A nanobody against a BadM/Rrf2 family regulator

The target is a BadM/Rrf2 family transcriptional regulator from Campylobacterota, possibly a single domain of it: MVGVSTKSLYGVAAMHALYNSPRNKLMQIKEIAAVTQISHGYLEQILSTLKKHGFVISVRGANGGYKLASDASKIIVLDVVEALEGELFTVSQNVGASVVLDSFWKDIQEKVRAVFNIKLSELDRAYATYFYEI

Our starting nanobody, numbered sequentially like the target: QVQLAETGGGLVQPGGARTLSCAASESIQSLDYMGWYRQAPGKPRELVAEITSNGQMEYGDSLKGRFTISRDNAANTVNLQMNNLAPEDTALYYCNAYQENAKESDYYWGQGTQVTVSS

Here is the predicted structure of the unmutated complex.
């Protein structure tokens, strides 16, 4: 069973809020919280981790806030998720010492990871398009 | 547009030292901060160090004391002094910079310089 934690869901939500920031300006944590409905305390933890992995930049001070550290077309959702969770669908033991089964599980892992290989900039086009076709 | 160029990478023996340098195409005094990240193969990119225009510094977990970031305004570079290097420090080291701009996002990444610590 493949599961992403609440941390990953909120991390992607925070990244998406920054992508959609008006005029791509710094967002204060209270503004991100308002858009995402994530508590300030949890957002602080998530944003700190995202900064440590180079997905966001932070500016301190009264006029500070957060921005994406790269163009959204260069940010892969898989990379954000794995920075927060560790490598998805890791098989941690060799059952039966079988080359066939090792290859099978590695192939499955690659397929699961490929599902998340989506650019941050592509999310709105992929999903918001259904609202325009009524 | 700010261009960043990293130098100083290469092969180092364990316990060795090395200084990385990042040159900017504009005055580093106009940048709100500059810093270093690194990425080893198959691992996520991680913060090494950053320094703001007013000299405030932040380091990645467990790197403080071994690594020191500094600004050289005269040379227009941001430097990373790395000491007591170990095989786990093997990575591609990227310089980055941020410049506040009211019109658009102003963050910049260099191409990276490889540091390889032989075991």
């Amino acid at each position: 069973m493949v599961g992403v934690s609440t941390k990953s869901l909120y991390g992607v939500a925070a990244m998406h809020a920054l992508y959609n920031s008006p005029r791509n300006k710094l967002m204060q944590i209270k503004e991100i919280a308002a858009v995402t409905q994530i508590s300030h305390g949890y957002l602080e933890q998530i944003l700190s981790t995202l900064k440590k992995h180079g997905f966001v930049i932070s500016v301190r001070g009264a006029n500070g806030g957060y921005k994406l550290a790269s163009d959204a077309s260069k940010i892969i959702v898989l990379d954000v998720v794995e920075a927060l969770e560790g490598e998805l669908f890791t098989v941690s033991q060799n059952v039966g010492a079988s080359v066939v089964l090792d290859s099978f599980w590695k192939d499955i892992q690659e397929k699961v990871r490929a599902v998340f290989n989506i650019k941050l900039s592509e999310l709105d086009r992929a999903y918001a398009t259904y609202f325009y076709e009524i | 547009q700010v261009q960043l160029a990293e130098t100083g990478g290469g092969l180092v023996q364990p316990g060795g030292a090395r200084t990385l340098s990042c040159a900017a195409s504009e005055s580093i005094q106009s940048l709100d901060y500059m810093g270093w990240y690194r990425q080893a193969p198959g691992k996520p990119r991680e913060l090494v160090a950053e320094i703001t225009s007013n000299g405030q510094m932040e380091y990645g977990d467990s790197l403080k004391g071994r690594f020191t970031i500094s600004r050289d305004n005269a040379a227009n570079t941001v430097n990373l002094q790395m000491n007591n290097l170990a095989p786990e420090d093997t990575a591609l080291y990227y310089c980055n910079a941020y410049q506040e701009n009211a019109k658009e996002s102003d963050y910049y990444w260099g191409q990276g310089t490889q540091v390889t610590v032989s075991s």

Nothing here rests on binding measurements; every structure and every effect is a prediction.

Round 1. In our computational screen, T52S/Y98E/S105A is predicted to weaken binding sharply. In the starting design, Tyr98 in CDR3 lies against the target's Ile57, Val59 and Lys67, while the binder's Thr52 only grazes the target and Ser105 makes no lasting contact. The variant has no reliable placement. Trading a ring for a charge beside greasy residues is the likely culprit, but three substitutions arrive together.

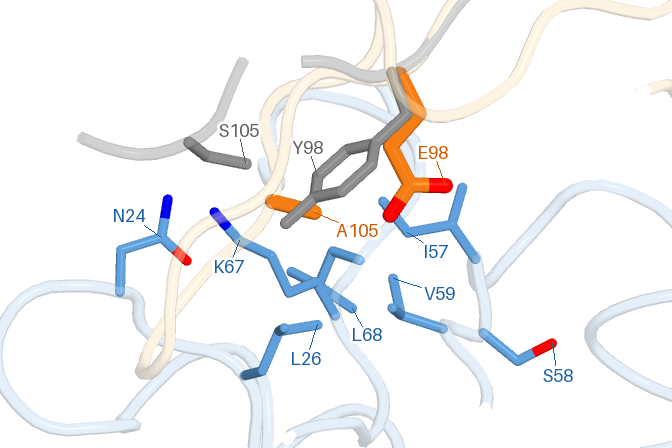
Y98E and S105A, overlaid on the earlier pose near the target's Ile57, Val59 and Lys67, with old side chains gray, new ones orange and target residues blue. Here and below, any dashes link polar atoms that lie close in one sampled model; the text counts only contacts that most of the models share.

Round 2. Incorporating Y33Q/N54D/Q56Y is expected to boost affinity, and this becomes the running best. In CDR1, Gln33 merely brushes the target's Ile57 and Ser58, giving up the tyrosine's packing on Ile57. In CDR2, position 54 has no stable contact before or after, but Tyr56 rests on the target's Arg60, which glutamine hardly reached. Aromatic rings pair well with arginine, though we cannot apportion the credit.

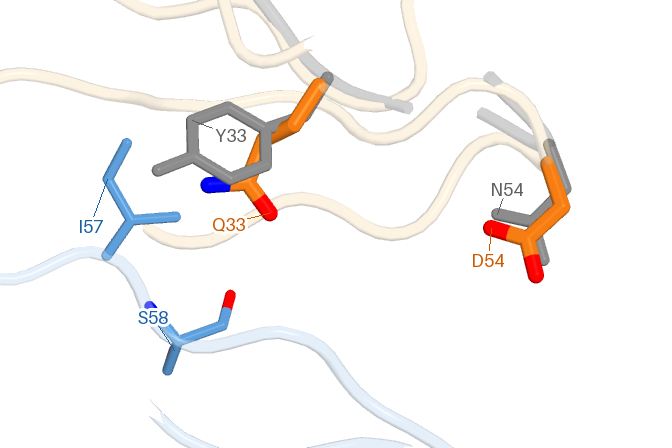
Y33Q and N54D, with the target's Ile57 and Ser58.

Round 3. The Q33L variant brings no predicted gain or loss, so we keep glutamine. Gln33 skims the target's Ile57 and Ser58, and leucine skims only Ser58. With so little contact, the choice between these polar and greasy side chains seems to matter little.

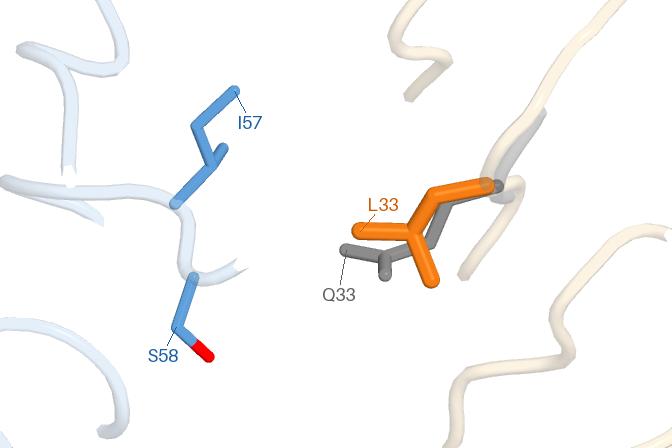
Q33L beside the target's Ile57 and Ser58.

Round 4. Our screen predicts that Y56D weakens binding, and Tyr56 stays. Aspartate does form a salt bridge with the target's Arg60, in place of the ring's packing. A charge pair must pay for shedding water, so perhaps it is worth less here than a broad aromatic face.

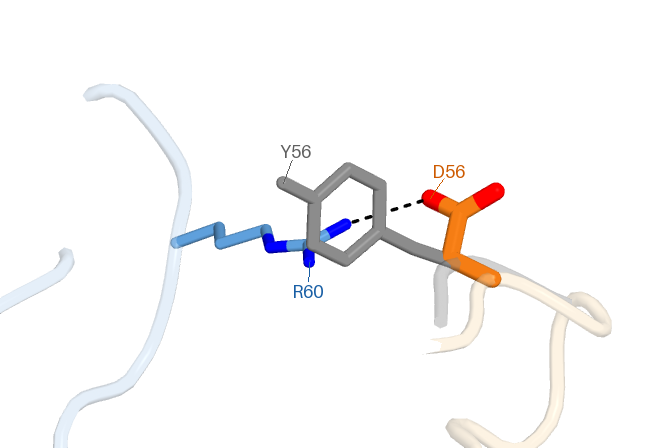
Y56D with the target's Arg60.

Round 5. Incorporating Q33V/Y56Q/E58W is expected to reduce affinity greatly, and we set it aside. Besides changing the lightly engaged Gln33, it removes the binder's ring from the target's Arg60 and the acid, Glu58 in CDR2, that pairs with the target's Lys51. No trustworthy pose emerges, and either loss could contribute.

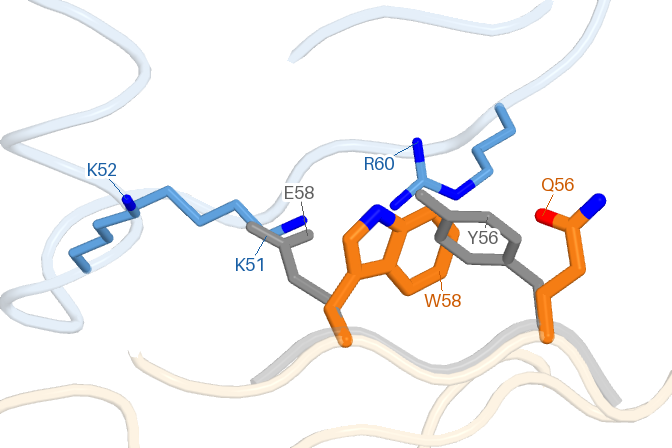
E58W and Y56Q, overlaid on the earlier pose near the target's Lys51, Lys52 and Arg60.

Round 6. The Y98T variant is one to drop, with far worse predicted binding. In the running best, Tyr98 covers Ile57 and Val59 on a strand of the target; with threonine, the nanobody finds no dependable position. This substitution stands alone, so we can infer that a short side chain serves that hydrophobic patch poorly.

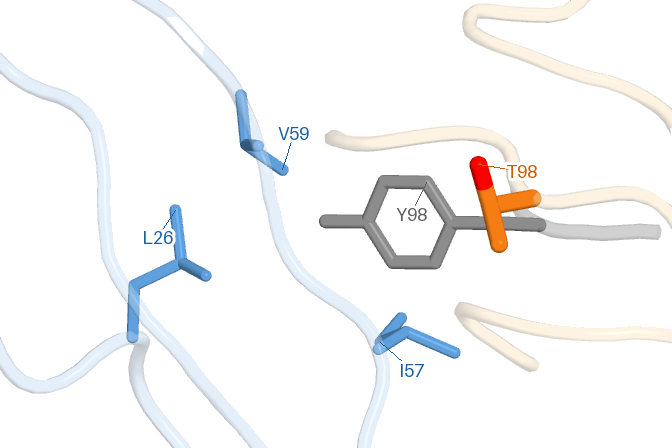
Y98T near the target's Leu26, Ile57 and Val59.

Round 7. In the screen, D106Q is predicted to weaken binding, so the aspartate remains. Asp106 in CDR3 both nestles against the target's Lys67 and forms a salt bridge with it. Glutamine offers only a hydrogen bond to that lysine, which suggests that the charge, the close fit or both are useful.

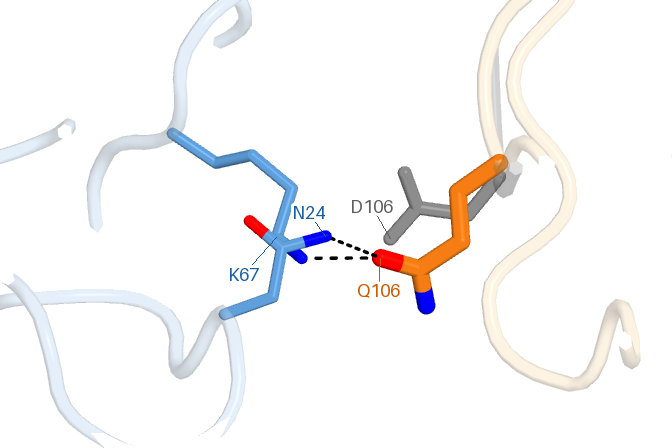
D106Q with the target's Asn24 and Lys67.

Round 8. Incorporating Y98G is expected to cut affinity steeply, and we retain tyrosine. Glycine has no side chain to lay on the target's Ile57 and Val59, and it may loosen CDR3 as well. As with threonine, the model cannot settle on a complex, so this ring looks like an anchor.

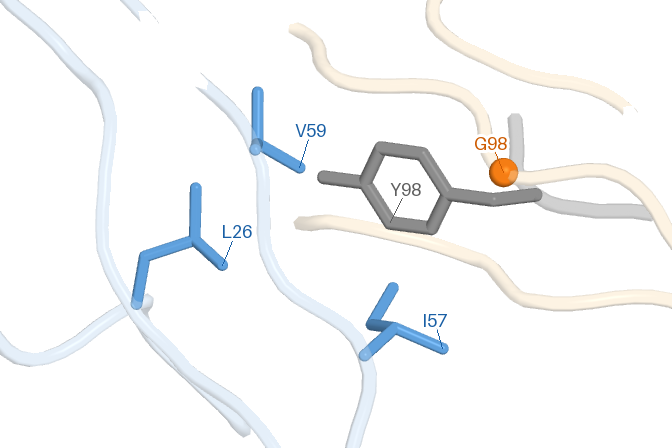
Y98G near the target's Leu26, Ile57 and Val59.

Round 9. The E50W/Y98F/D106Q variant is another to drop, predicted to bind much worse. It gives up the salt bridges from the binder's Glu50, in CDR2, to the target's Lys51 and from Asp106 to Lys67, and it has no credible pose. Phenylalanine preserves the ring at position 98, but in this company we cannot tell whether the hydroxyl matters.

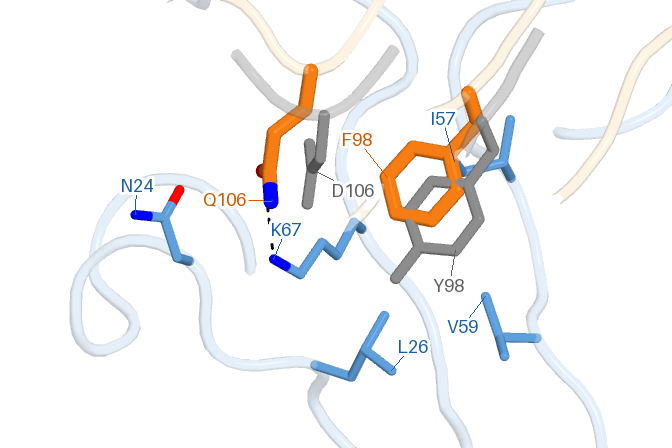
Y98F and D106Q near the target's Ile57, Val59 and Lys67.

Round 10. Our screen predicts much weaker binding for Y98M/D106T/Y107P, and we move on without it. All three positions are working parts of CDR3. Beyond the contacts of Tyr98 and Asp106, Tyr107 presses on the target's Ile57, Ala69 and Ser70 and hydrogen bonds to the backbone of Ser70 and Asp71. The variant's placement is uncertain; proline may distort the loop, but we cannot single it out.

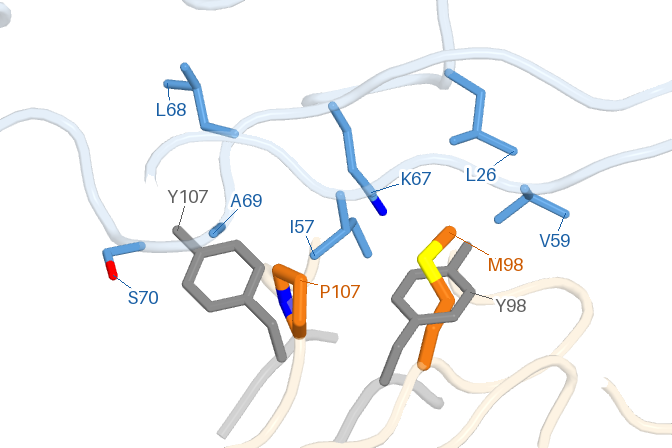
Y107P and Y98M near the target's Ile57, Val59, Ala69 and Ser70.

Round 11. Incorporating Y107M is expected to reduce affinity, so Tyr107 stays. Methionine still packs, on the target's Ile57 and Lys67, but the hydrogen bonds to the Ser70 and Asp71 backbone disappear. So does a separate one, from framework Tyr37 to the backbone of the target's Lys51. Hydrophobic bulk alone seems insufficient at this position.

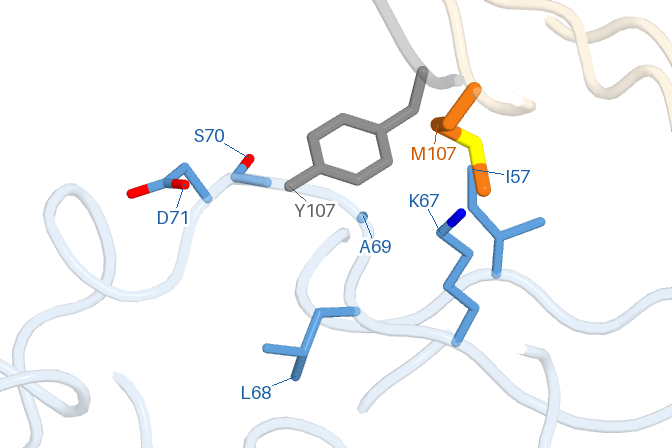
Y107M with the target's Ile57 and the stretch from Lys67 to Asp71.

Round 12. The Y56K/E58V/Y107P variant binds far worse in the prediction, and we discard it. It puts a positive charge where Tyr56 meets the target's Arg60, removes an acid from the target's Lys51, and strips away the ring that grips the loop around the target's Ser70. With no convincing pose, we cannot separate these effects.

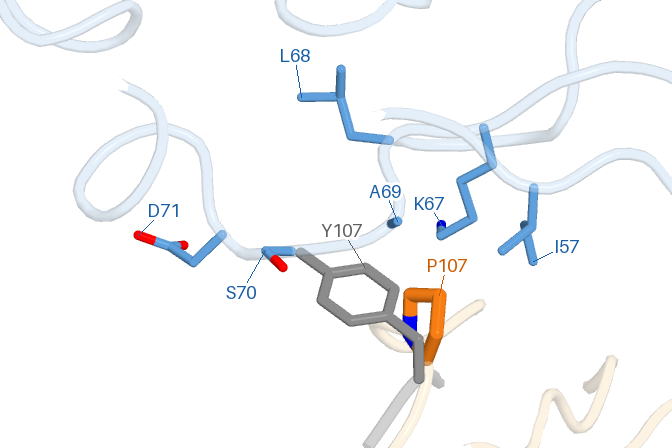
Y107P near the target's Ile57, Ala69, Ser70 and Asp71.

Round 13. In our screen, E58Y is predicted to weaken binding drastically, and the running best holds. The binder's Glu58 forms a salt bridge with Lys51 on a target helix, whereas the tyrosine variant cannot be placed with any assurance. The lost charge and the added bulk are both possible causes.

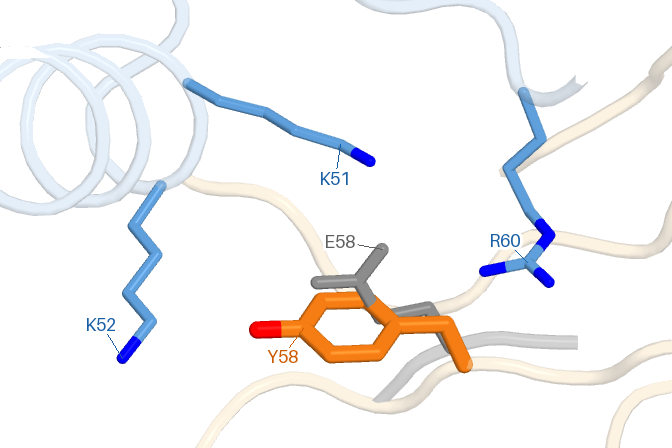
E58Y near the target's Lys51, Lys52 and Arg60.

Round 14. Incorporating E58Q is expected to boost affinity, giving us a new running best. The salt bridge to the target's Lys51 becomes a hydrogen bond. So the charge is dispensable, and tyrosine's trouble more likely lay in its shape. The binder's Glu50 already pairs with this lysine, and perhaps a neutral neighbor suits it better than a second acid.

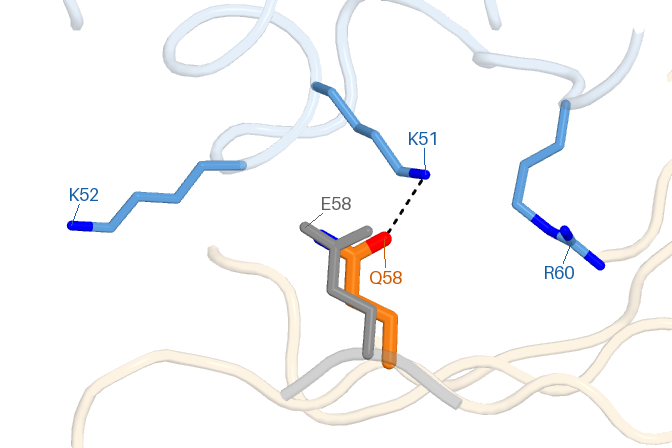
E58Q with the target's Lys51, Lys52 and Arg60.

Round 15. The Y56M variant is predicted to bind worse, so we drop it. Where tyrosine lies against the target's Arg60, methionine makes only glancing contact. A flexible hydrophobic chain apparently cannot stand in for a flat ring.

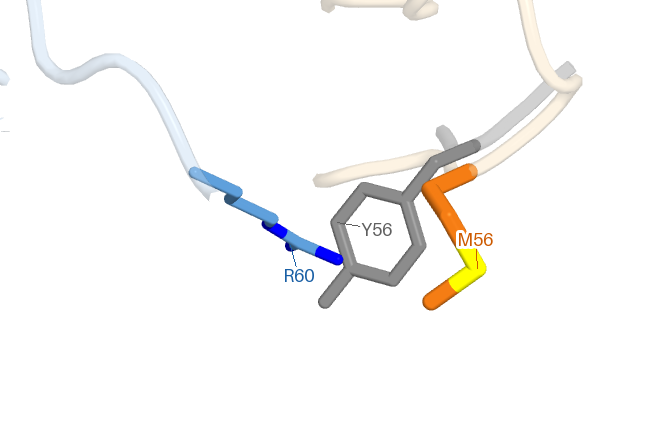
Y56M beside the target's Arg60.

Round 16. Our screen predicts that Y56K weakens binding severely, and tyrosine again stays. Lysine, like methionine, scarcely meets the target's Arg60, yet it fares worse. Repulsion between two positive side chains plausibly adds to the cost of losing the ring.

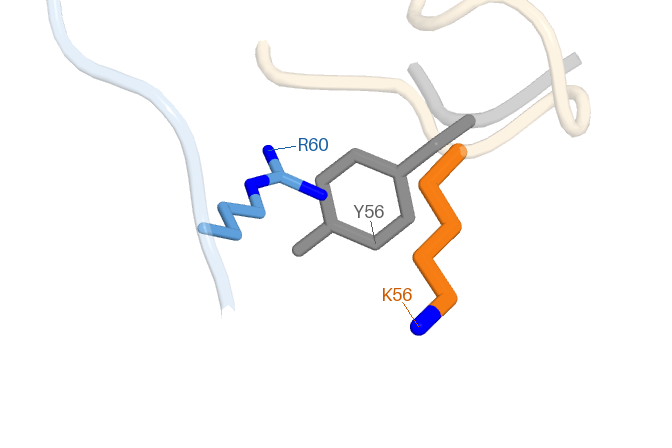
Y56K beside the target's Arg60.

Round 17. Incorporating T52H is expected to boost affinity, and it joins the running best. Thr52 in CDR2 hardly reaches the target's Arg60, while histidine both packs against it and hydrogen bonds to it. The bond from the binder's Gln58 to the target's Lys51 is lost, but a second ring on the arginine seems to more than compensate.

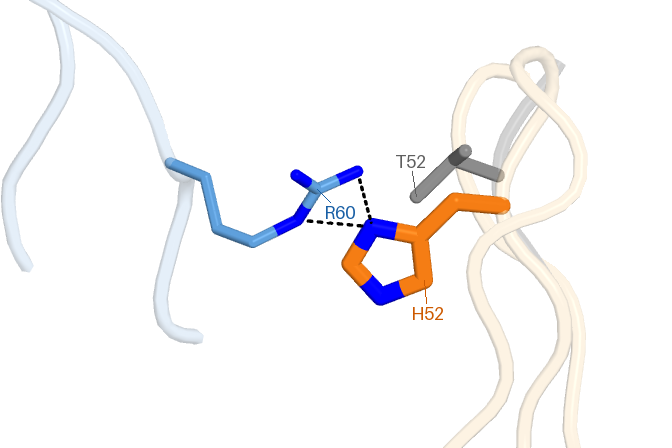
T52H with the target's Arg60.

Round 18. The E50W/H52Y/Y98M variant is predicted to bind far worse, and we drop it. It replaces the binder's partners for the target's Lys51, Arg60 and Ile57/Val59 patch all at once, and no reliable complex results. Since Tyr98 also changes, this says little about tryptophan at position 50 or tyrosine at position 52 individually.

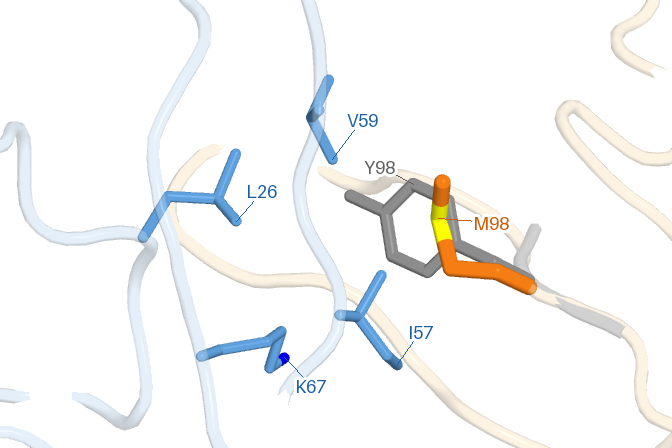
Y98M, overlaid on the earlier pose near the target's Ile57, Val59 and Lys67.

The best design overall comes from round 17 and carries Y33Q/T52H/N54D/Q56Y/E58Q. It is predicted to bind far better than the starting nanobody, with a confidently modelled interface.

Its sequence is: QVQLAETGGGLVQPGGARTLSCAASESIQSLDQMGWYRQAPGKPRELVAEIHSDGYMQYGDSLKGRFTISRDNAANTVNLQMNNLAPEDTALYYCNAYQENAKESDYYWGQGTQVTVSS

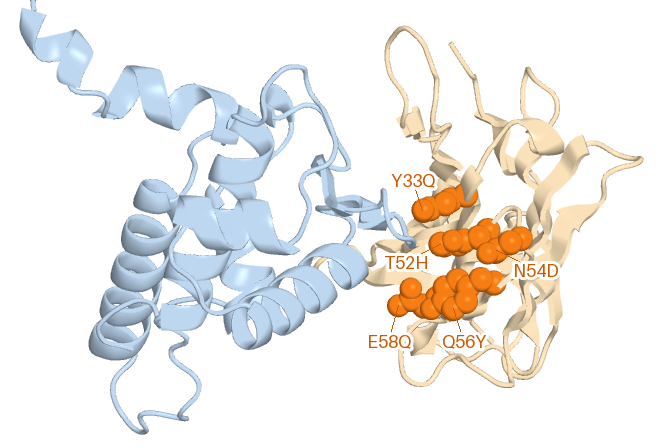
The final complex, with the target pale blue, the binder pale orange and side chains that differ from the start as orange spheres.

So what does this target want? The predictions favor keeping two tyrosines in CDR3: Tyr98 to cover the target's Ile57 and Val59, and Tyr107 to pack along Lys67 to Ser70 while hydrogen bonding to that loop's backbone. Between them, they favor the binder's Asp106 as an acidic partner for Lys67.

Around the target's Arg60, they favor rings, the binder's His52 and Tyr56. The binder's Asp54 adds a salt bridge there in the final model, though it is never tested alone. Near the target's Lys51, Glu50 supplies a salt bridge, and position 58 does best with neutral glutamine. Position 33 accepts leucine or glutamine, the latter finally bonding to the backbone of the target's Ser58.

The framework contributes too, although no round varies these contacts. Tyr37, Pro44, Arg45 and Leu47 meet the target from Lys51 to Gly54, Asp61 pairs with its Lys52, and Trp109 bonds to its Ala69 backbone.

Finally, the predictions argue against small residues at binder position 98, tyrosine at 58, a neutral amide at 106, and giving up the rings at 56 and 107, especially for a positive charge facing the target's Arg60.